User: The target is BgtE-5889, from Blumeria graminis: MRSANLASLSLFFGFLILESAADYVCSGGTRIPDNDVEARANQIYSRGVSLNASRTPGQDRVEDIEFDGDADSGDLAFTGDFYPQITSSGTYKITVDYPSKKILLLETTVFVGGNIVVNCKKH

The starting design is a 67-residue minibinder: MSLEEIRKKIKLLFEAILFQDKFDVELIKKYYDRYKKNNPEYTKEIKELFKKYYKEYKKEWERRQNQ

Modelled complex:
């Protein structure tokens, strides 16, 4: 225990990264693997950056990417559709921050005779 | 819509409430009124189901807030 030096701590963090957080849990019990969410978030980010380069300031959508904010406002985020492999049903969207690439939201829509949008929770 | 289908949708509504930032009574009232309006033949059953799930899910909501 007292020999838990920086090298041991670094190796431990390495294992934690490989053993990444399990899943997002959504309303209705659907569990979506972190890796699936991250893979799509990266696609949305890259596409958002590309489309933003030719975007008119204030334009809320270009093709398949929704934009929230502008680079000069200090708040810019990209939202795109997500079709997880684990399920063929439901509607999901991921919102990603620019420039941090942080996943801000994973949303699902619940149909109850109307639509209710709720956030999935990372566990 | 059959009563079984109505019951399933009401349960889905309350399950969605558990994922919100607040126990959204206004949302519950909105769908309570809508289900009664769209299914007048089941008004009594809808009332009983909403009373049941409100009690159960408010308790569960409060439990999750205290974790």
């Amino acid at each position: 225990m007292r020999s838990a030096n920086l090298a041991s701590l670094s190796l431990f963090f390495g294992f934690l990264i490989l053993e990444s957080a399990a899943d997002y849990v959504c309303s209705g019990g659907t569990r979506i693997p972190d890796n699936d969410v991250e893979a799509r978030a990266n696609q949305i980010y890259s596409r958002g950056v590309s489309l933003n380069a030719s975007r008119t300031p204030g334009q809320d959508r270009v093709e398949d990417i929704e934009f929230d904010g502008d680079a000069d406002s200090g708040d810019l985020a990209f939202t795109g559709d997500f079709y997880p492999q684990i399920t063929s049903s439901g509607t999901y969207k991921i919102t990603v921050d620019y420039p941090s690439k942080k996943i801000l939201l994973l949303e699902t829509t619940v149909f109850v005779g109307g639509n209710i949008v709720v956030n999935c929770k990372k566990h | 819509m059959s009563l079984e289908e109505i019951r399933k949708k009401i349960k889905l509504l309350f399950e969605a409430i558990l994922f919100q930032d607040k126990f959204d009574v206004e949302l519950i009232k909105k769908y309570y009124d809508r289900y009664k309006k769209n299914n007048p033949e089941y008004t009594k059953e809808i009332k009983e189901l909403f009373k049941k799930y409100y009690k159960e899910y408010k308790k569960e909501w409060e439990r999750r807030q205290n974790q």

Where do they meet?

Model: On a largely nonpolar patch of the target, spanning Val25 to Ser27 and Val110 to Lys121, with a loop from Val112 to Gly114. On the binder's first helix, Lys9 and Leu13 touch that loop, Ala16 meets target Val110, and Phe19 covers the area around Cys26 and Val118. The second helix contributes Leu27, Tyr31, Arg34 and Tyr35.

Every structure and outcome here is a computer prediction, not a laboratory measurement. Each variant is compared with the reference, the best design so far.

User: What does the binder swap F19S do?

Model: It gives a large predicted loss. Phe19 lies against target Val25, Cys26, Ser27, Val118 and Lys121, and with serine the binder has no reliable placement. A small polar side chain probably cannot cover the surface that the ring does.

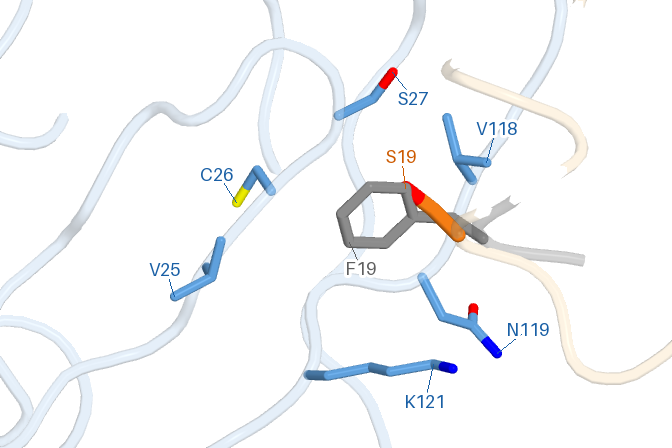
F19S near target Cys26, Val118 and Lys121, with the old side chain gray, the new one orange and target residues blue. Throughout, dashed lines are the polar contacts of just the one model drawn; the text follows the consensus of the predictions, so the two can differ.

User: And A16V with N38L?

Model: That variant comes out behind in the prediction. Val16 keeps alanine's contact with target Val110 and adds Val118, and the backbone of binder Phe19 gains a hydrogen bond to target Lys121. Position 38 makes no lasting contact either way. The added contacts don't explain the loss, and either swap could be responsible.

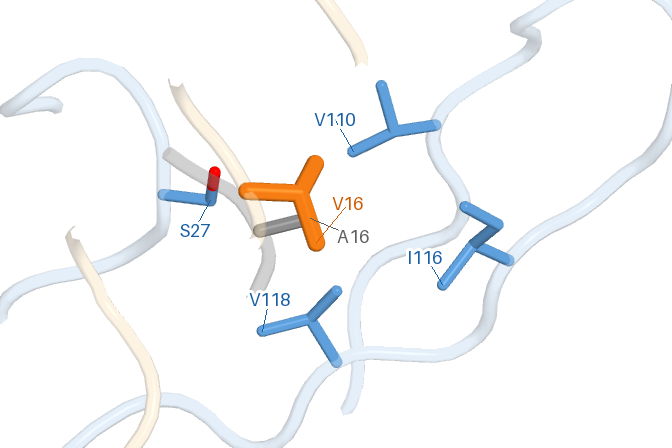
A16V with target Val110, Ile116 and Val118.

User: What about E15K?

Model: Predicted binding is much weaker. Binder Glu15 only grazes target Ser27 and Gly28, yet lysine leaves the docking uncertain. Such light contact doesn't account for it, though reversing the charge may disturb the binder's own helix or its electrostatic match to the target.

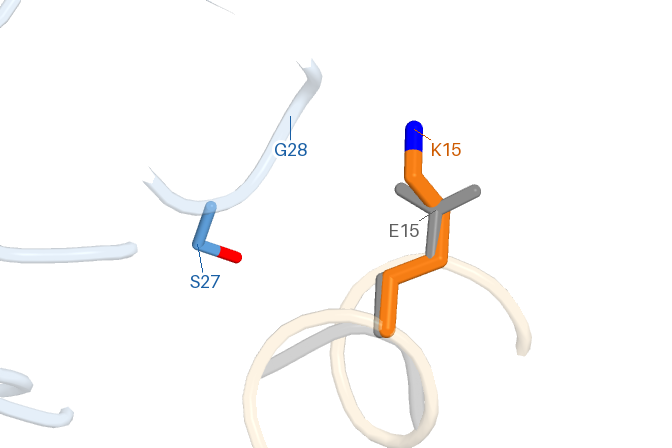
E15K overlaid on the reference pose, beside target Ser27 and Gly28.

User: How does Y31Q with K47E fare?

Model: It falls far behind in the prediction. Binder Tyr31 rests on target Val112, Gly114 and Ile116, while Lys47, in the third helix, has no regular contact. The variant finds no dependable pose. Losing the ring is the likelier cause, but the swaps aren't separated.

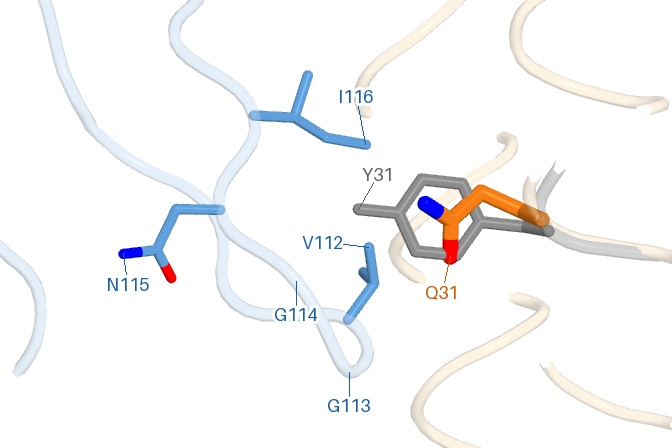
Y31Q with target Val112, Gly114 and Ile116.

User: And Y31F with R34V?

Model: The pair brings a predicted loss. Phe31 touches the same target residues as tyrosine, but Val34 cannot make arginine's hydrogen bond to the backbone of target Gly113. That lost bond is a plausible cause, although the missing tyrosine hydroxyl could matter too.

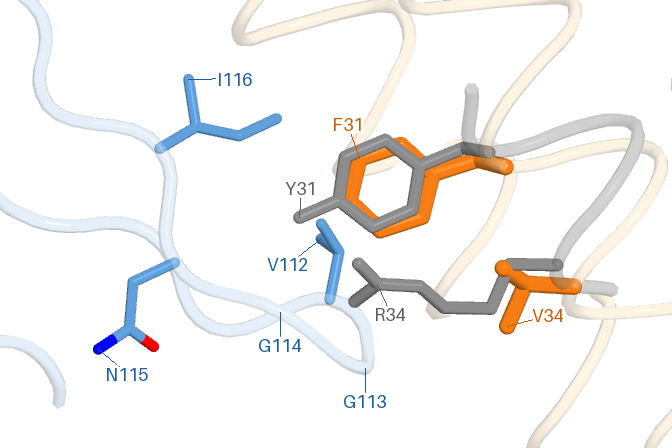
Y31F and R34V along target Val112 to Ile116.

User: What happens with A16V and F19L?

Model: The predicted loss is large. The contacts of binder Ala16 with target Val110 and of Phe19 around Val118 give way to an uncertain placement. The earlier Val16 variant still docks, so suspicion falls on Leu19, which is nonpolar but lacks a broad, flat face.

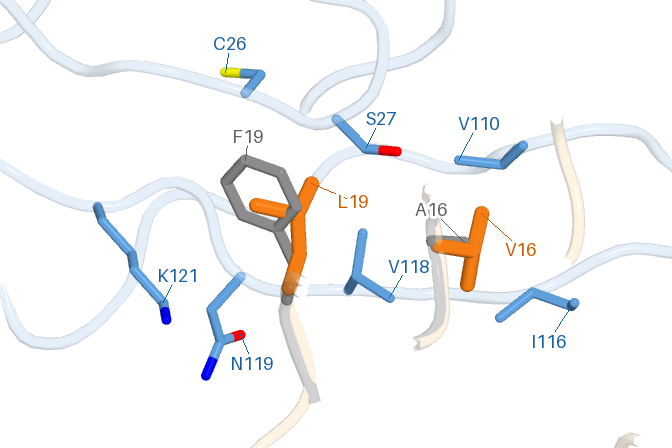
A16V and F19L overlaid on the reference pose, near target Cys26, Val110 and Val118.

User: What about K9S with Y31W?

Model: Predicted binding is weaker. Ser9 still touches target Val112, while Trp31 gains Gly113 and loses Ile116. Binder Arg34 no longer bonds to the Gly113 backbone, and a new salt bridge from binder Asp21 to target Lys121 doesn't compensate. The larger ring may crowd the loop, though Ser9 could contribute.

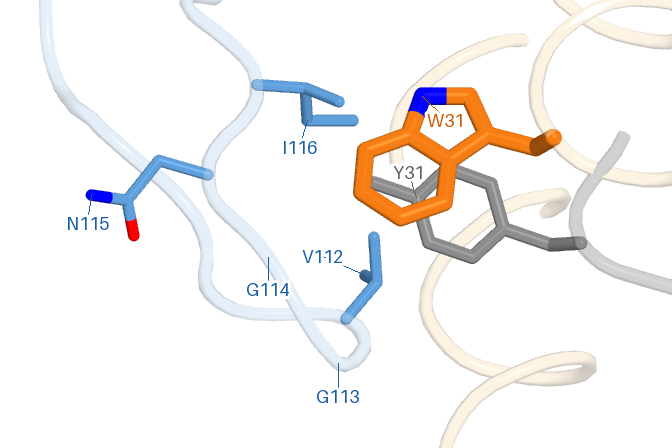
Y31W with target Val112, Gly113, Gly114 and Ile116.

User: And E15S with L27D?

Model: This one comes out far behind in the prediction. Binder Glu15 skims target Ser27 and Gly28, and Leu27 sits against Ile116, but the variant has no convincing pose. Aspartate suits an isoleucine neighbor poorly. Still, position 15 is sensitive on its own, so either swap may be at fault.

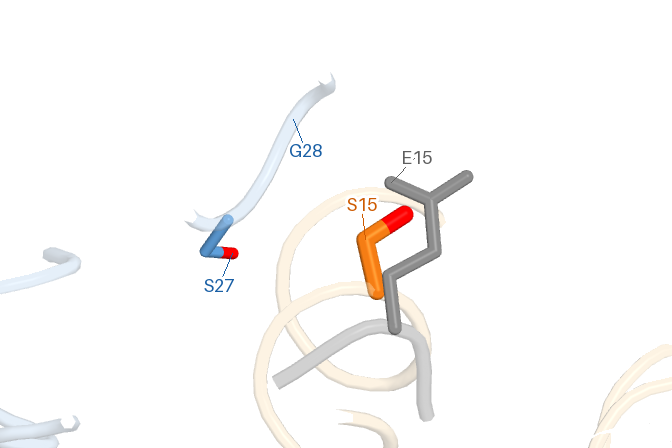
E15S beside target Ser27 and Gly28.

User: What do L13R and A16R do?

Model: Together they cause a large predicted loss. Binder Leu13 and Ala16 face target Val112 and Val110, respectively, and with arginines there the model cannot place the binder reliably. Long, charged side chains probably fit badly against these valines, which offer nothing to offset a buried charge.

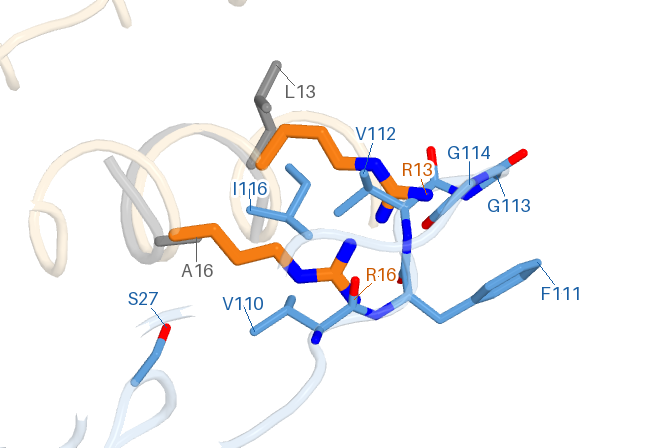
L13R and A16R overlaid on the reference pose, near target Val110 and Val112.

User: What about Q20R?

Model: It is a predicted gain and becomes the reference. Gln20, in the binder loop after the first helix, only brushes target Ile116 and Val118. Arg20 lies against Val118 and hydrogen-bonds to the backbone of Val117. Its length plausibly lets it cover a nonpolar side chain while reaching a backbone carbonyl.

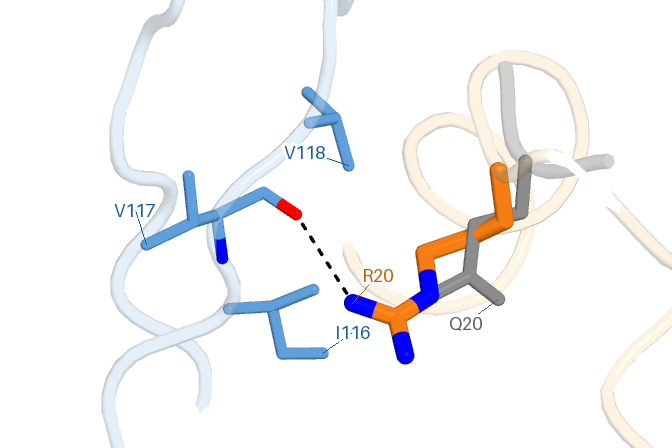
Q20R with target Ile116, Val117 and Val118.

User: And R20D at that position?

Model: Predicted binding is much weaker, so Arg20 stays. Asp20 loses the bond to target Val117 and hardly reaches Val118, although the binder's Phe19 backbone gains a bond to target Lys121. Aspartate is short and cannot donate a hydrogen bond to a carbonyl, which likely explains the loss.

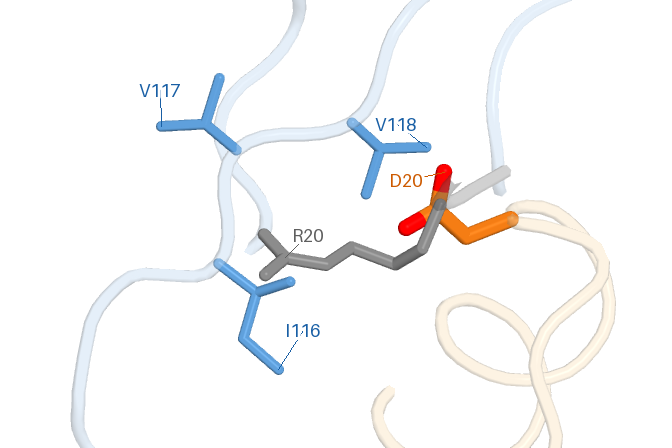
R20D with target Ile116, Val117 and Val118.

User: How does F19Y with R64Q fare?

Model: It comes out ahead in the prediction, and both swaps enter the reference. Tyr19 keeps the ring's contacts except target Val25 and forms a backbone-to-backbone hydrogen bond with Asn119. Where Arg64 has no lasting contact, Gln64 bonds to target Lys121, as does the backbone of binder Leu18. Arg20 slips off target Val118. Removing a positive charge near the lysine may help, but neither swap can be credited alone.

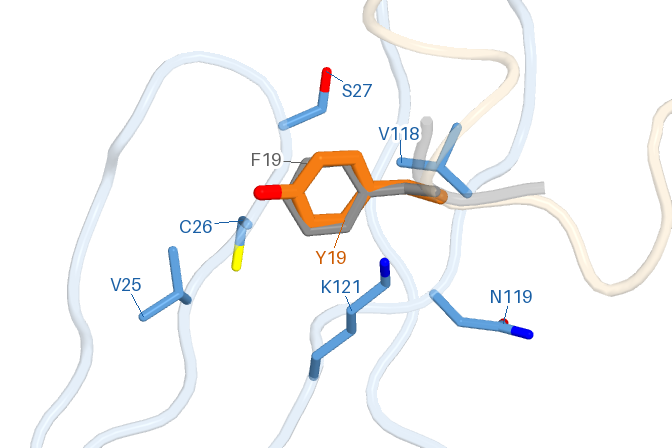
F19Y with target Cys26, Ser27, Val118, Asn119 and Lys121.

User: What about L18V with L27M?

Model: The result is a large predicted loss. Val18 loses leucine's backbone bond to target Lys121, while Met27 keeps the Ile116 contact. Binder Arg20 regains target Val118 and Asp21 bonds to target Asn119, without rescuing the variant. Valine favors helices less than leucine and may shift the backbone, though methionine could share the blame.

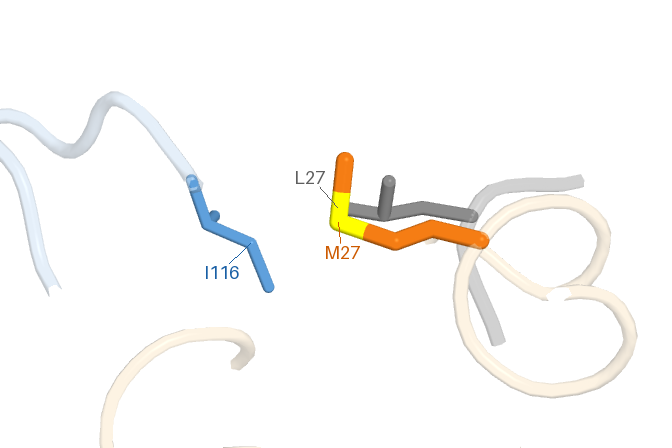
L27M beside target Ile116.

User: And A16M with L18F?

Model: That variant lands far behind in the prediction. In the reference, binder Ala16 meets target Val110 and the Leu18 backbone bonds to Lys121. With both enlarged, no trustworthy pose emerges. The extra bulk may keep the helix from seating, but it is unclear which swap matters more.

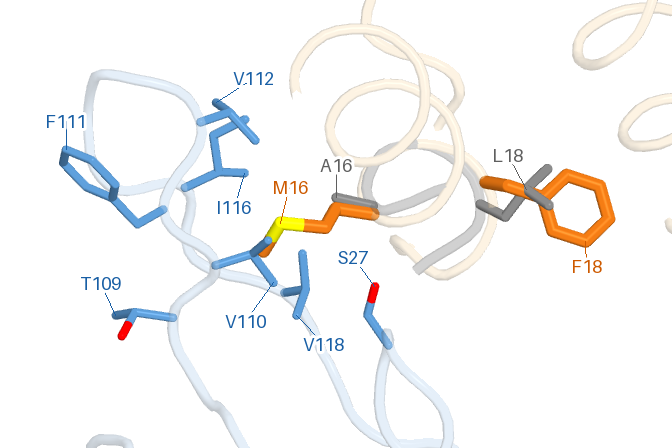
A16M and L18F overlaid on the reference pose, near target Val110, Ile116 and Val118.

User: What do K9R and L12T do?

Model: Predicted binding is stronger, and the reference takes both. Arg9 keeps lysine's contact with target Val112 and extends to Gly113. Leu12 only grazes target Val110 to Val112, whereas Thr12 settles against Val112. Binder Ala16 also gains target Ile116, and Tyr35 again rests on Val112. The helix seems to fit more snugly, through either swap or both.

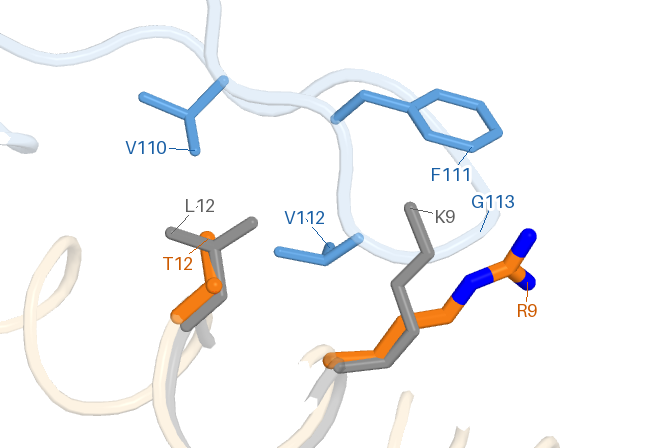
K9R and L12T along target Val110 to Gly113.

User: And A16N with R34Q?

Model: They give a large predicted loss, and the binder shifts position. Asn16 leaves target Val110 and Ile116 and just skims Ser88 and Ser89. Gln34 trades the Gly113 bond for faint contact with target Tyr83 and Gln85, while binder Arg9 and Thr12 lose their hold on the loop. A polar group on the nonpolar patch and a shorter donor at 34 could each be responsible.

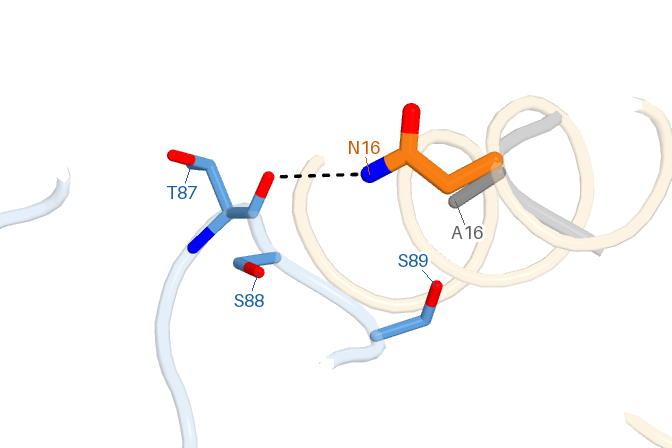
A16N near target Thr87, Ser88 and Ser89, with the earlier binder overlaid on the new pose.

User: Which design is best overall?

Model: The one carrying Q20R, F19Y, R64Q, K9R and L12T. It comes out far ahead of the start in the prediction, with a confidently modelled interface.

Its sequence is: MSLEEIRKRIKTLFEAILYRDKFDVELIKKYYDRYKKNNPEYTKEIKELFKKYYKEYKKEWERQQNQ

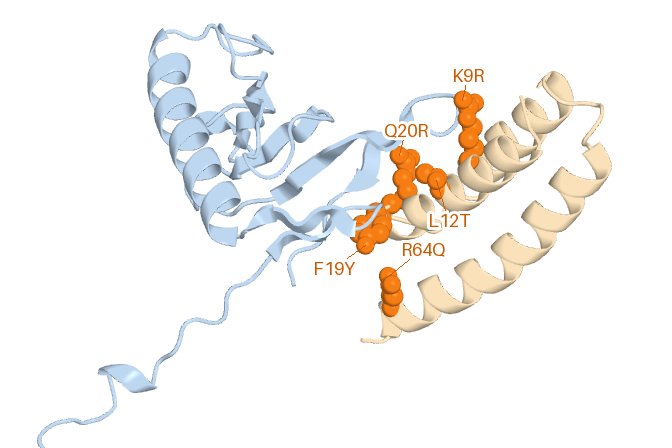
The final complex, with the target pale blue, the binder pale orange and side chains that differ from the start as orange spheres.

User: So what does this target want from a binder?

Model: The predictions favor close nonpolar packing, edged by hydrogen bonds to the target's backbone. Binder position 19 suits an aromatic ring over target Cys26, Ser27 and Val118. Ala16 and Leu27 meet target Ile116, with Ala16 also against Val110. Arg9, Thr12, Leu13, Tyr31 and Tyr35 gather around target Val112.

At the edges, they favor long hydrogen-bond donors, with Arg20 reaching the backbone of target Val117 and Arg34 that of Gly113. Target Lys121 pairs with the binder's neutral Gln64 and its Leu18 backbone.

The clearest things to avoid are serine at 19, lysine at 15 and aspartate at 20, each a large predicted loss alone. Less certainly, since the evidence comes from paired swaps, the predictions disfavor anything larger than alanine at 16, charges at 13 or 27, and replacing Leu18, Tyr31 or Arg34.